Client: The target is a DM2 domain-containing protein: MHAPVQPSPELGAVVGNDRLPRSEVISKVWAYIKSNDLQNPENKREILADENLKKVFGKDKVTMFEMNKYISAHVKA

The starting binder is a nanobody: QVQLQESGGGLVQAGGSLRLSCAVSGITFSDSGFYWYRQAPGKQRELVAIILLDDFIDYADSAKGRFTISRDNTKNTVYLQMDNLKPEDTAVYYCNAEDDDGDYWGQGTQVTVSS

A model of the two together, with the target as the first chain:
């Protein structure tokens, strides 16, 4: 958690390619989602993936819990 | 077998505080994410606060600075501390849990804020 992790190339399109703490990676993805209005207005726990996030999630729609899991799969220590 | 039981709602005057609790059983609490939603009469249910793994926390704009979500893994309980309550906070508040197998909802607790 405290040690920096390396985002994958796909995740890097959202958070950049620098090594970052995992908590900062998650915060950056969340900031991206909010700034791009990617929450489903009908159910705000759901994220409607744009082109960049679709490459990370592998699908068009995920819950915030699933998002957290997919982000974890896209970082390396 | 999964049960989410909200409590702590009630009637409170504007400017007051309430602490909601959500007691959770039937899932692995420490591996779950938790949400508080609310639904006012005639409105769609809206997300209020989020606590996920690794203590990721976020709030709806309407809750920021006034509401605090927390969890106690030893008591398998999620909390929503609500301060500086306003009449527009009047709603049924729902606890929602999510794990790898699905998501689960409580039955809700009524919060009524009078002016």
């Amino acid at each position: 958690m405290h040690a920096p992790v390396q985002p994958s190339p796909e995740l890097g399109a959202v958070v950049g390619n620098d090594r970052l703490p995992r908590s900062e990676v998650i915060s950056k993805v969340w900031a991206y989602i909010k700034s791009n209005d990617l929450q489903n207005p009908e159910n705000k726990r759901e994220i409607l993936a744009d082109e960049n996030l679709k490459k990370v999630f592998g699908k068009d729609k995920v819950t915030m819990f699933e998002m957290n899991k997919y982000i974890s799969a896209h970082v390396k220590a | 077998q999964v049960q989410l039981q909200e409590s702590g709602g009630g009637l409170v005057q504007a400017g007051g505080s309430l602490r909601l609790s959500c007691a959770v059983s039937g899932i692995t609490f420490s591996d779950s994410g938790f949400y508080w939603y609310r639904q006012a009469p005639g409105k769609q249910r809206e997300l209020v606060a989020i606590i996920l793994l690794d203590d990721f926390i976020d709030y709806a704009d309407s809750a920021k600075g006034r509401f605090t979500i927390s969890r106690d893994n030893t008591k398998n309980t999620v909390y929503l501390q609500m301060d500086n309550l306003k009449p527009e906070d009047t709603a049924v508040y729902y606890c929602n849990a999510e794990d790898d197998d699905g998501d689960y909802w409580g039955q809700g607790t009524q919060v009524t804020v009078s002016s």

How does it sit?

Consultant: All structures and binding outcomes here are computed, not measured. Numbering runs sequentially along each chain, without an antibody scheme. In the binder's CDR2 loop, F56 and D58 lie against target W30, while I50, L52 and L53 cover target M64 and F65. In CDR3, E98 meets target T63 and F65, and D100 pairs with target K69. Binder Y35, Y37, L47, N96 and D103 surround target R45.

Client: True or false: D54->S + F56->A in the binder strengthens binding.

Consultant: False; predicted binding gets weaker. In CDR2, D54 only grazes target R22, but F56 rests on target I26 and W30. Losing that ring is the likelier cause, though the mutant cannot be placed reliably.

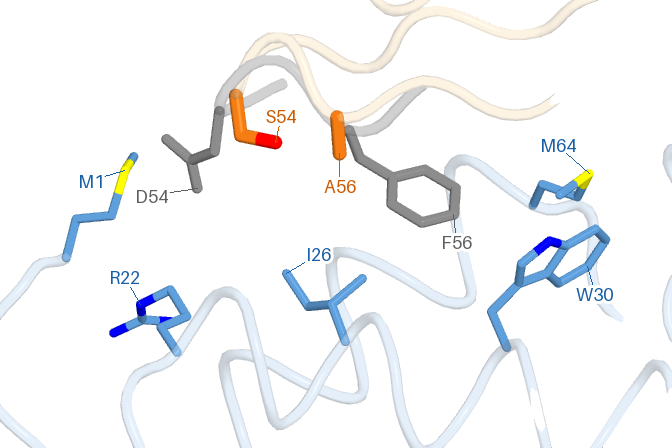
D54->S + F56->A on the earlier pose near target R22, I26 and W30, with old side chains gray, new ones orange and target residues blue. These views use one predicted model apiece and draw its polar contacts as dashes; the discussion ignores those that don't recur across predictions.

Client: How does G33->S + E98->R stack up against the parent sequence, the best design so far?

Consultant: Behind it in predicted binding. G33 in CDR1 brushes target F65, while E98 hydrogen-bonds to target T63. The new contacts are uncertain, but reversing a charge near target R45 plausibly causes repulsion.

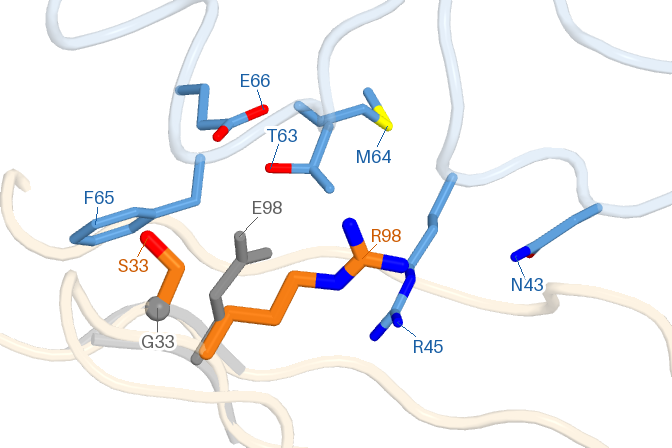
G33->S + E98->R on the earlier pose, with target R45, T63 and F65.

Client: Is G33->P + D55->Y bad news for binding?

Consultant: No, the prediction is good news, and this becomes the parent sequence. P33 lies against target M64 and F65, and Y55 in CDR2 reaches target S23, where aspartate has no steady partner. Both rings may help by burying more surface. The binder also shifts, gaining hydrogen bonds to target N68 and R45 while losing those to target W30 and the F65 backbone, so neither substitution can take sole credit.

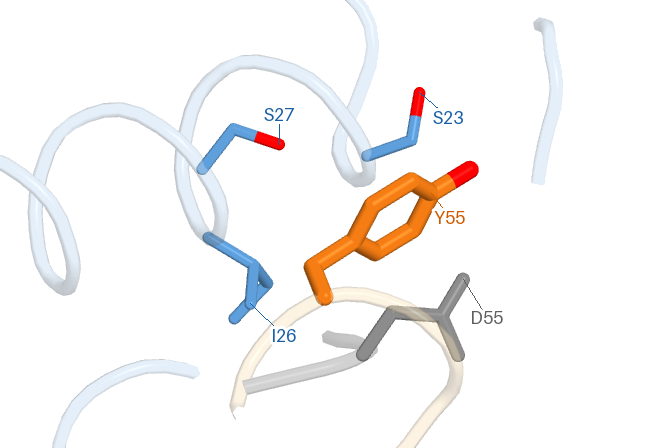
D55->Y beside target S23, I26 and S27, with the old binder laid onto the new pose.

Client: Might N96->W + D100->Y be expected to bind more poorly?

Consultant: Yes, far poorer binding is expected. In the parent's CDR3, N96 hydrogen-bonds to target R45 and D100 touches target F65. No dependable arrangement emerges for the mutant; the large rings may crowd this part of the interface.

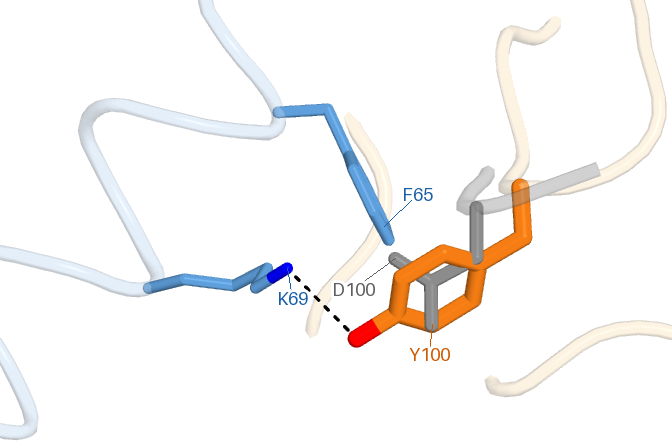
D100->Y beside target F65 and K69.

Client: Could P33->M + E98->W weaken the interaction?

Consultant: Yes, it is predicted to weaken it greatly. P33 fits against target M64 and F65, and E98 now forms a salt bridge with target R45 besides its bond to T63. The mutant's placement is unclear, but tryptophan cannot supply that charge, and methionine may fit less neatly than compact proline.

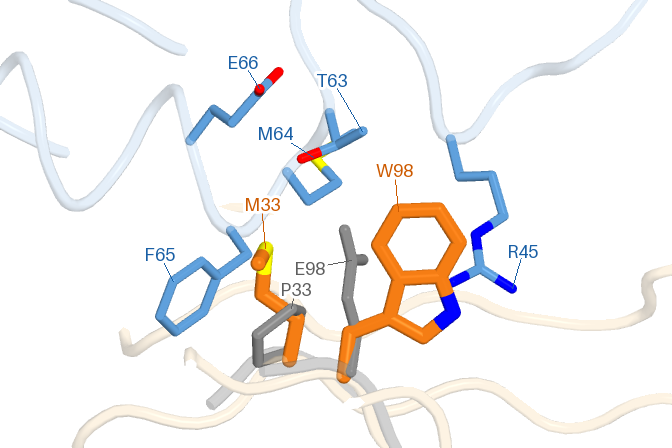
P33->M + E98->W on the earlier pose, with target R45, T63, M64 and F65.

Client: True or false: L53->S + Y55->D strengthens binding.

Consultant: False; modelled binding gets weaker. L53 rests on target I26 and Y55 on target S23, whereas their smaller, polar replacements only skim that helix. Binder F56 also loses touch with target I33. A new salt bridge from binder D58 to target K34 apparently cannot repay the lost packing.

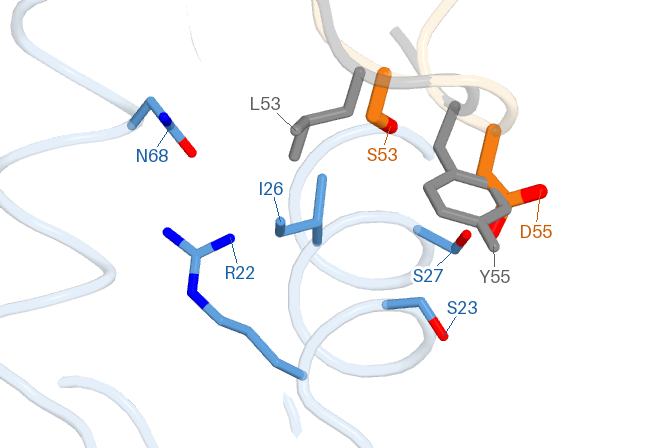
L53->S + Y55->D beside target S23, I26 and S27.

Client: How does E98->Y + D99->W compare with the parent sequence?

Consultant: Far behind it in predicted binding, with no trustworthy pose. D99 in CDR3 hardly meets target F65, so it has little contact to lose. Removing E98's salt bridge to target R45 is a likelier explanation, although the added bulk may contribute.

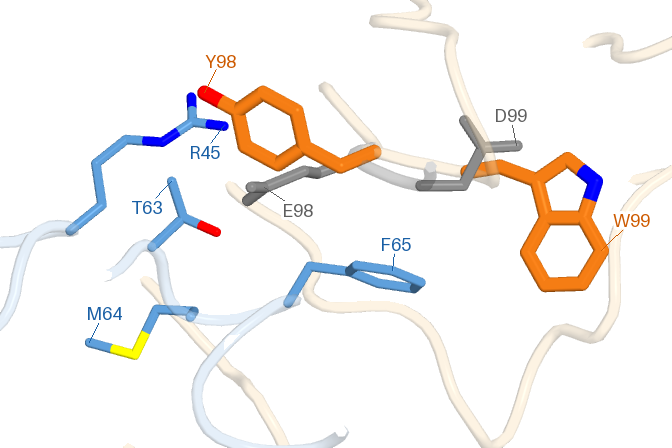
E98->Y + D99->W on the earlier pose, with target R45, T63 and F65.

Client: Is I57->W + D103->K bad news for binding?

Consultant: Yes, it is predicted to be bad news. I57 in CDR2 only brushes target W30, but D103 in CDR3 pairs with target R45. The mutant's contacts are unresolved, though lysine would presumably turn that attraction into repulsion.

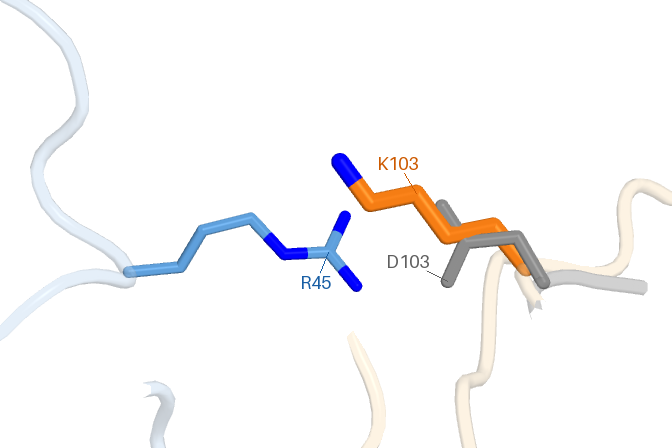
D103->K beside target R45.

Client: Might Y35->V + D58->L bind more poorly?

Consultant: Yes, much poorer binding is expected. Y35 in CDR1 lies against target R45 and M64. D58 touches target W30, hydrogen-bonds to target Q39 and pairs with target K44. Without a reliable mutant structure, I can only infer that valine reaches too little of the surface and leucine leaves those polar partners unsatisfied.

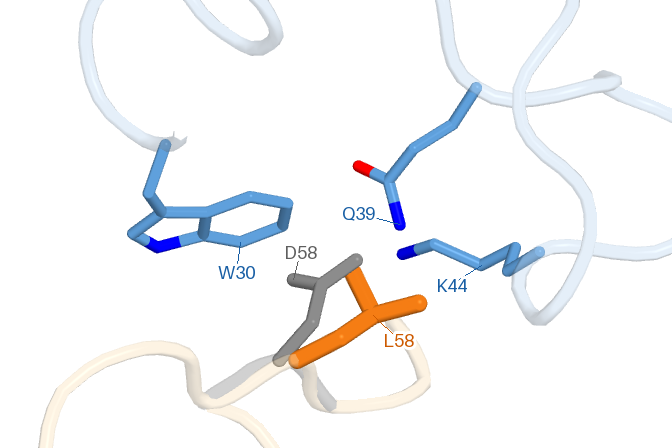
D58->L on the earlier pose, with target W30, Q39 and K44.

Client: Could D100->N + D103->N weaken the interaction?

Consultant: Unlikely; predicted binding stays similar, and the parent sequence is kept. N100 touches target F65 as aspartate does, and N103 replaces the salt bridge to target R45 with a hydrogen bond. These charges seem dispensable when shape and polarity are preserved.

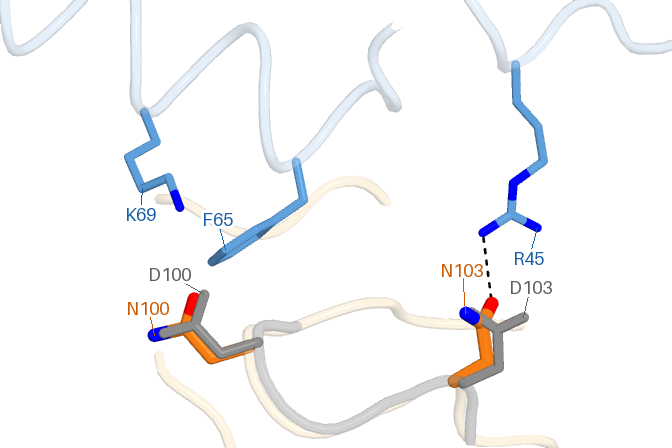
D100->N + D103->N beside target R45, F65 and K69.

Client: True or false: L53->F + Y55->I + E98->L strengthens binding.

Consultant: False; computed binding gets far weaker, and the mutant finds no convincing position. Leucine cannot reproduce E98's polar bonds to target R45 and T63. Reshaping binder positions 53 and 55 may also spoil the fit against target I26 and S23, and these effects cannot be separated.

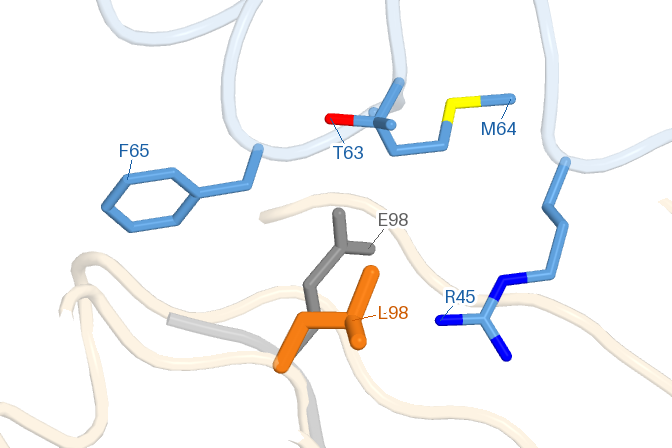
E98->L beside target R45, T63 and F65.

Client: Where does Y35->D + E98->T stand against the parent sequence?

Consultant: Far behind, by prediction. Aspartate removes the ring lying on target R45 and M64. Threonine is polar, but neutral and probably too short to span target R45 and T63 as E98 does. The new contacts are too uncertain to check either idea.

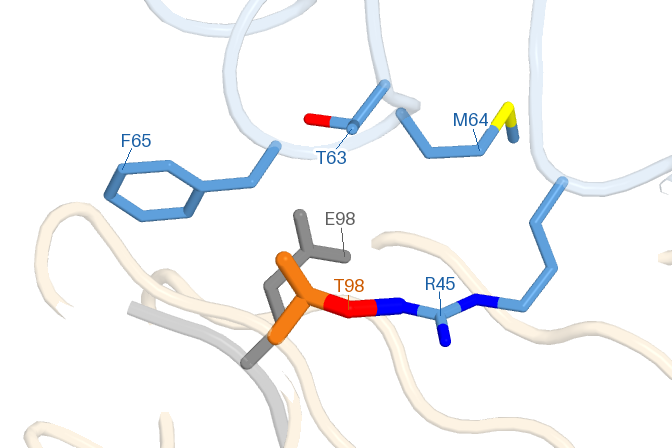
E98->T beside target R45, T63 and F65.

Client: Does D58->R + D103->E spell bad news for binding?

Consultant: Yes, very bad news in the predictions, with no settled pose. Glutamate keeps the charge with which D103 engages target R45, though its length may matter. Suspicion falls more on R58, which puts a positive charge where D58 pairs with target K44.

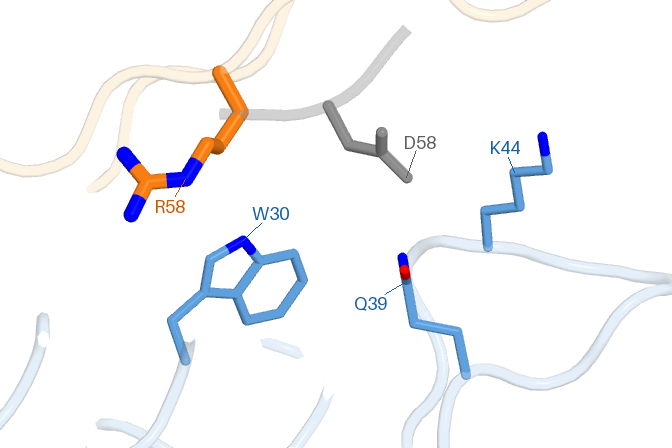
D58->R beside target W30, Q39 and K44.

Client: Might D58->Y + D100->E + D101->H be expected to bind more poorly?

Consultant: No; it is expected to bind better, and becomes the parent sequence. Y58 trades aspartate's polar bonds for packing across target W30, Q39 and K44. The backbone of binder I57 gains a hydrogen bond to target W30, while binder I50 and Y59 lose contacts with target K44. In CDR3, E100 still touches target F65, and position 101 has no steady partner before or after. Tyrosine's broad ring may suit this patch better than leucine or arginine, but its contribution is not isolated.

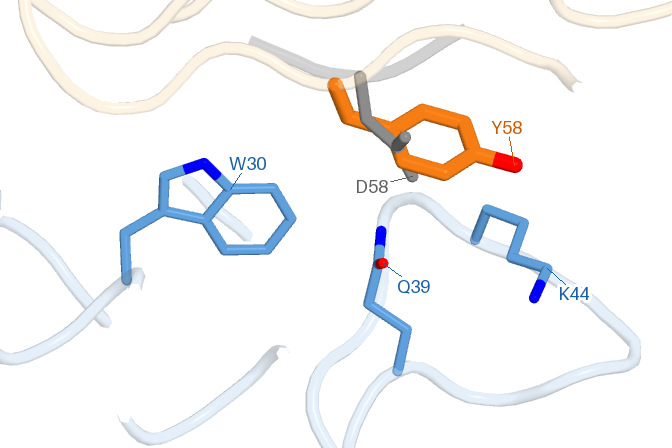
D58->Y beside target W30, Q39 and K44.

Client: Could P33->Y + N96->D weaken the interaction?

Consultant: Yes, a large weakening is predicted. Tyrosine may be too bulky where P33 meets target M64 and F65. N96 hydrogen-bonds to target R45, which aspartate could in principle also engage, but no reliable structure shows whether it does.

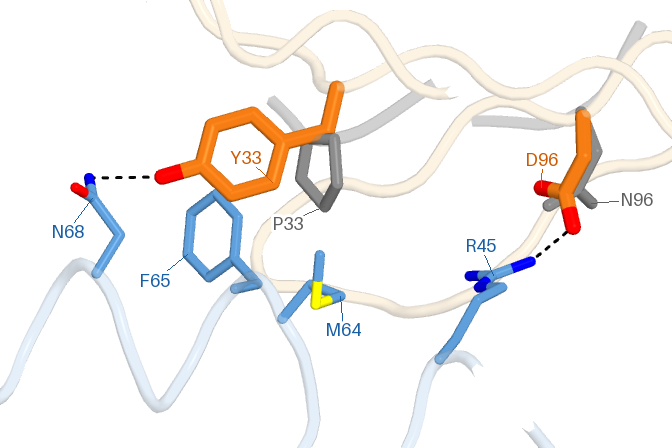
P33->Y + N96->D beside target R45, M64 and F65.

Client: True or false: T28->S + D99->R strengthens binding.

Consultant: True, predicted binding improves, and both substitutions are kept. Position 28 in CDR1 has no steady target contact either way, while R99 lies against target F65, which D99 merely grazes. Binder E100 gains a salt bridge to target K69. Binder Y35 gains a hydrogen bond to target R45 as N96 loses its own, and Y35 leaves target M64. Arginine's longer reach may help, although the substitutions come together.

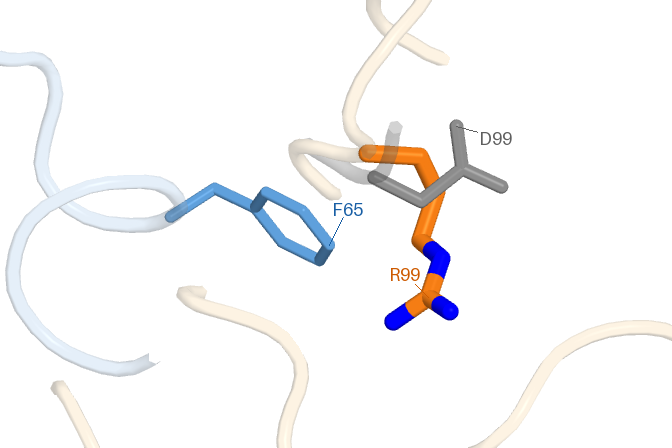
D99->R beside target F65.

Client: Which design is best overall?

Consultant: The one carrying T28->S + G33->P + D55->Y + D58->Y + D99->R + D100->E + D101->H: QVQLQESGGGLVQAGGSLRLSCAVSGISFSDSPFYWYRQAPGKQRELVAIILLDYFIYYADSAKGRFTISRDNTKNTVYLQMDNLKPEDTAVYYCNAEREHGDYWGQGTQVTVSS

Its predicted binding is far better than the starting design's, with moderate confidence in the modelled interface.

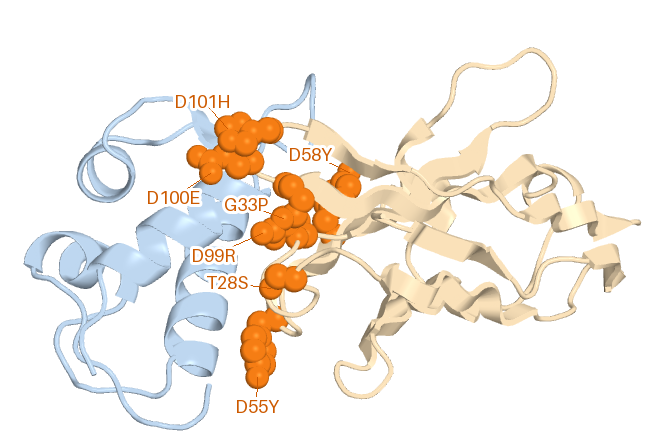
The whole final complex, with the target pale blue, the binder pale orange and side chains that differ from the start as orange spheres.

Client: What does this target want from a binder?

Consultant: The predictions favor nonpolar and aromatic cover for its helices: binder L53 and Y55 over target I26 and S23, binder F56 and Y58 around target W30, and compact P33 against target M64 and F65. Long side chains at binder positions 99 and 100 also reach target F65, with E100 pairing with target K69.

Around target R45, they favor polar partners: binder Y35, Y37, E98, and aspartate or asparagine at 103. Every mutant replacing E98 fares worse, though always alongside other substitutions. With the same caveat, the predictions argue against positive charge at binder positions 58, 98 and 103, bulk at 33 and 96, and small side chains at 35, 53, 55 and 56.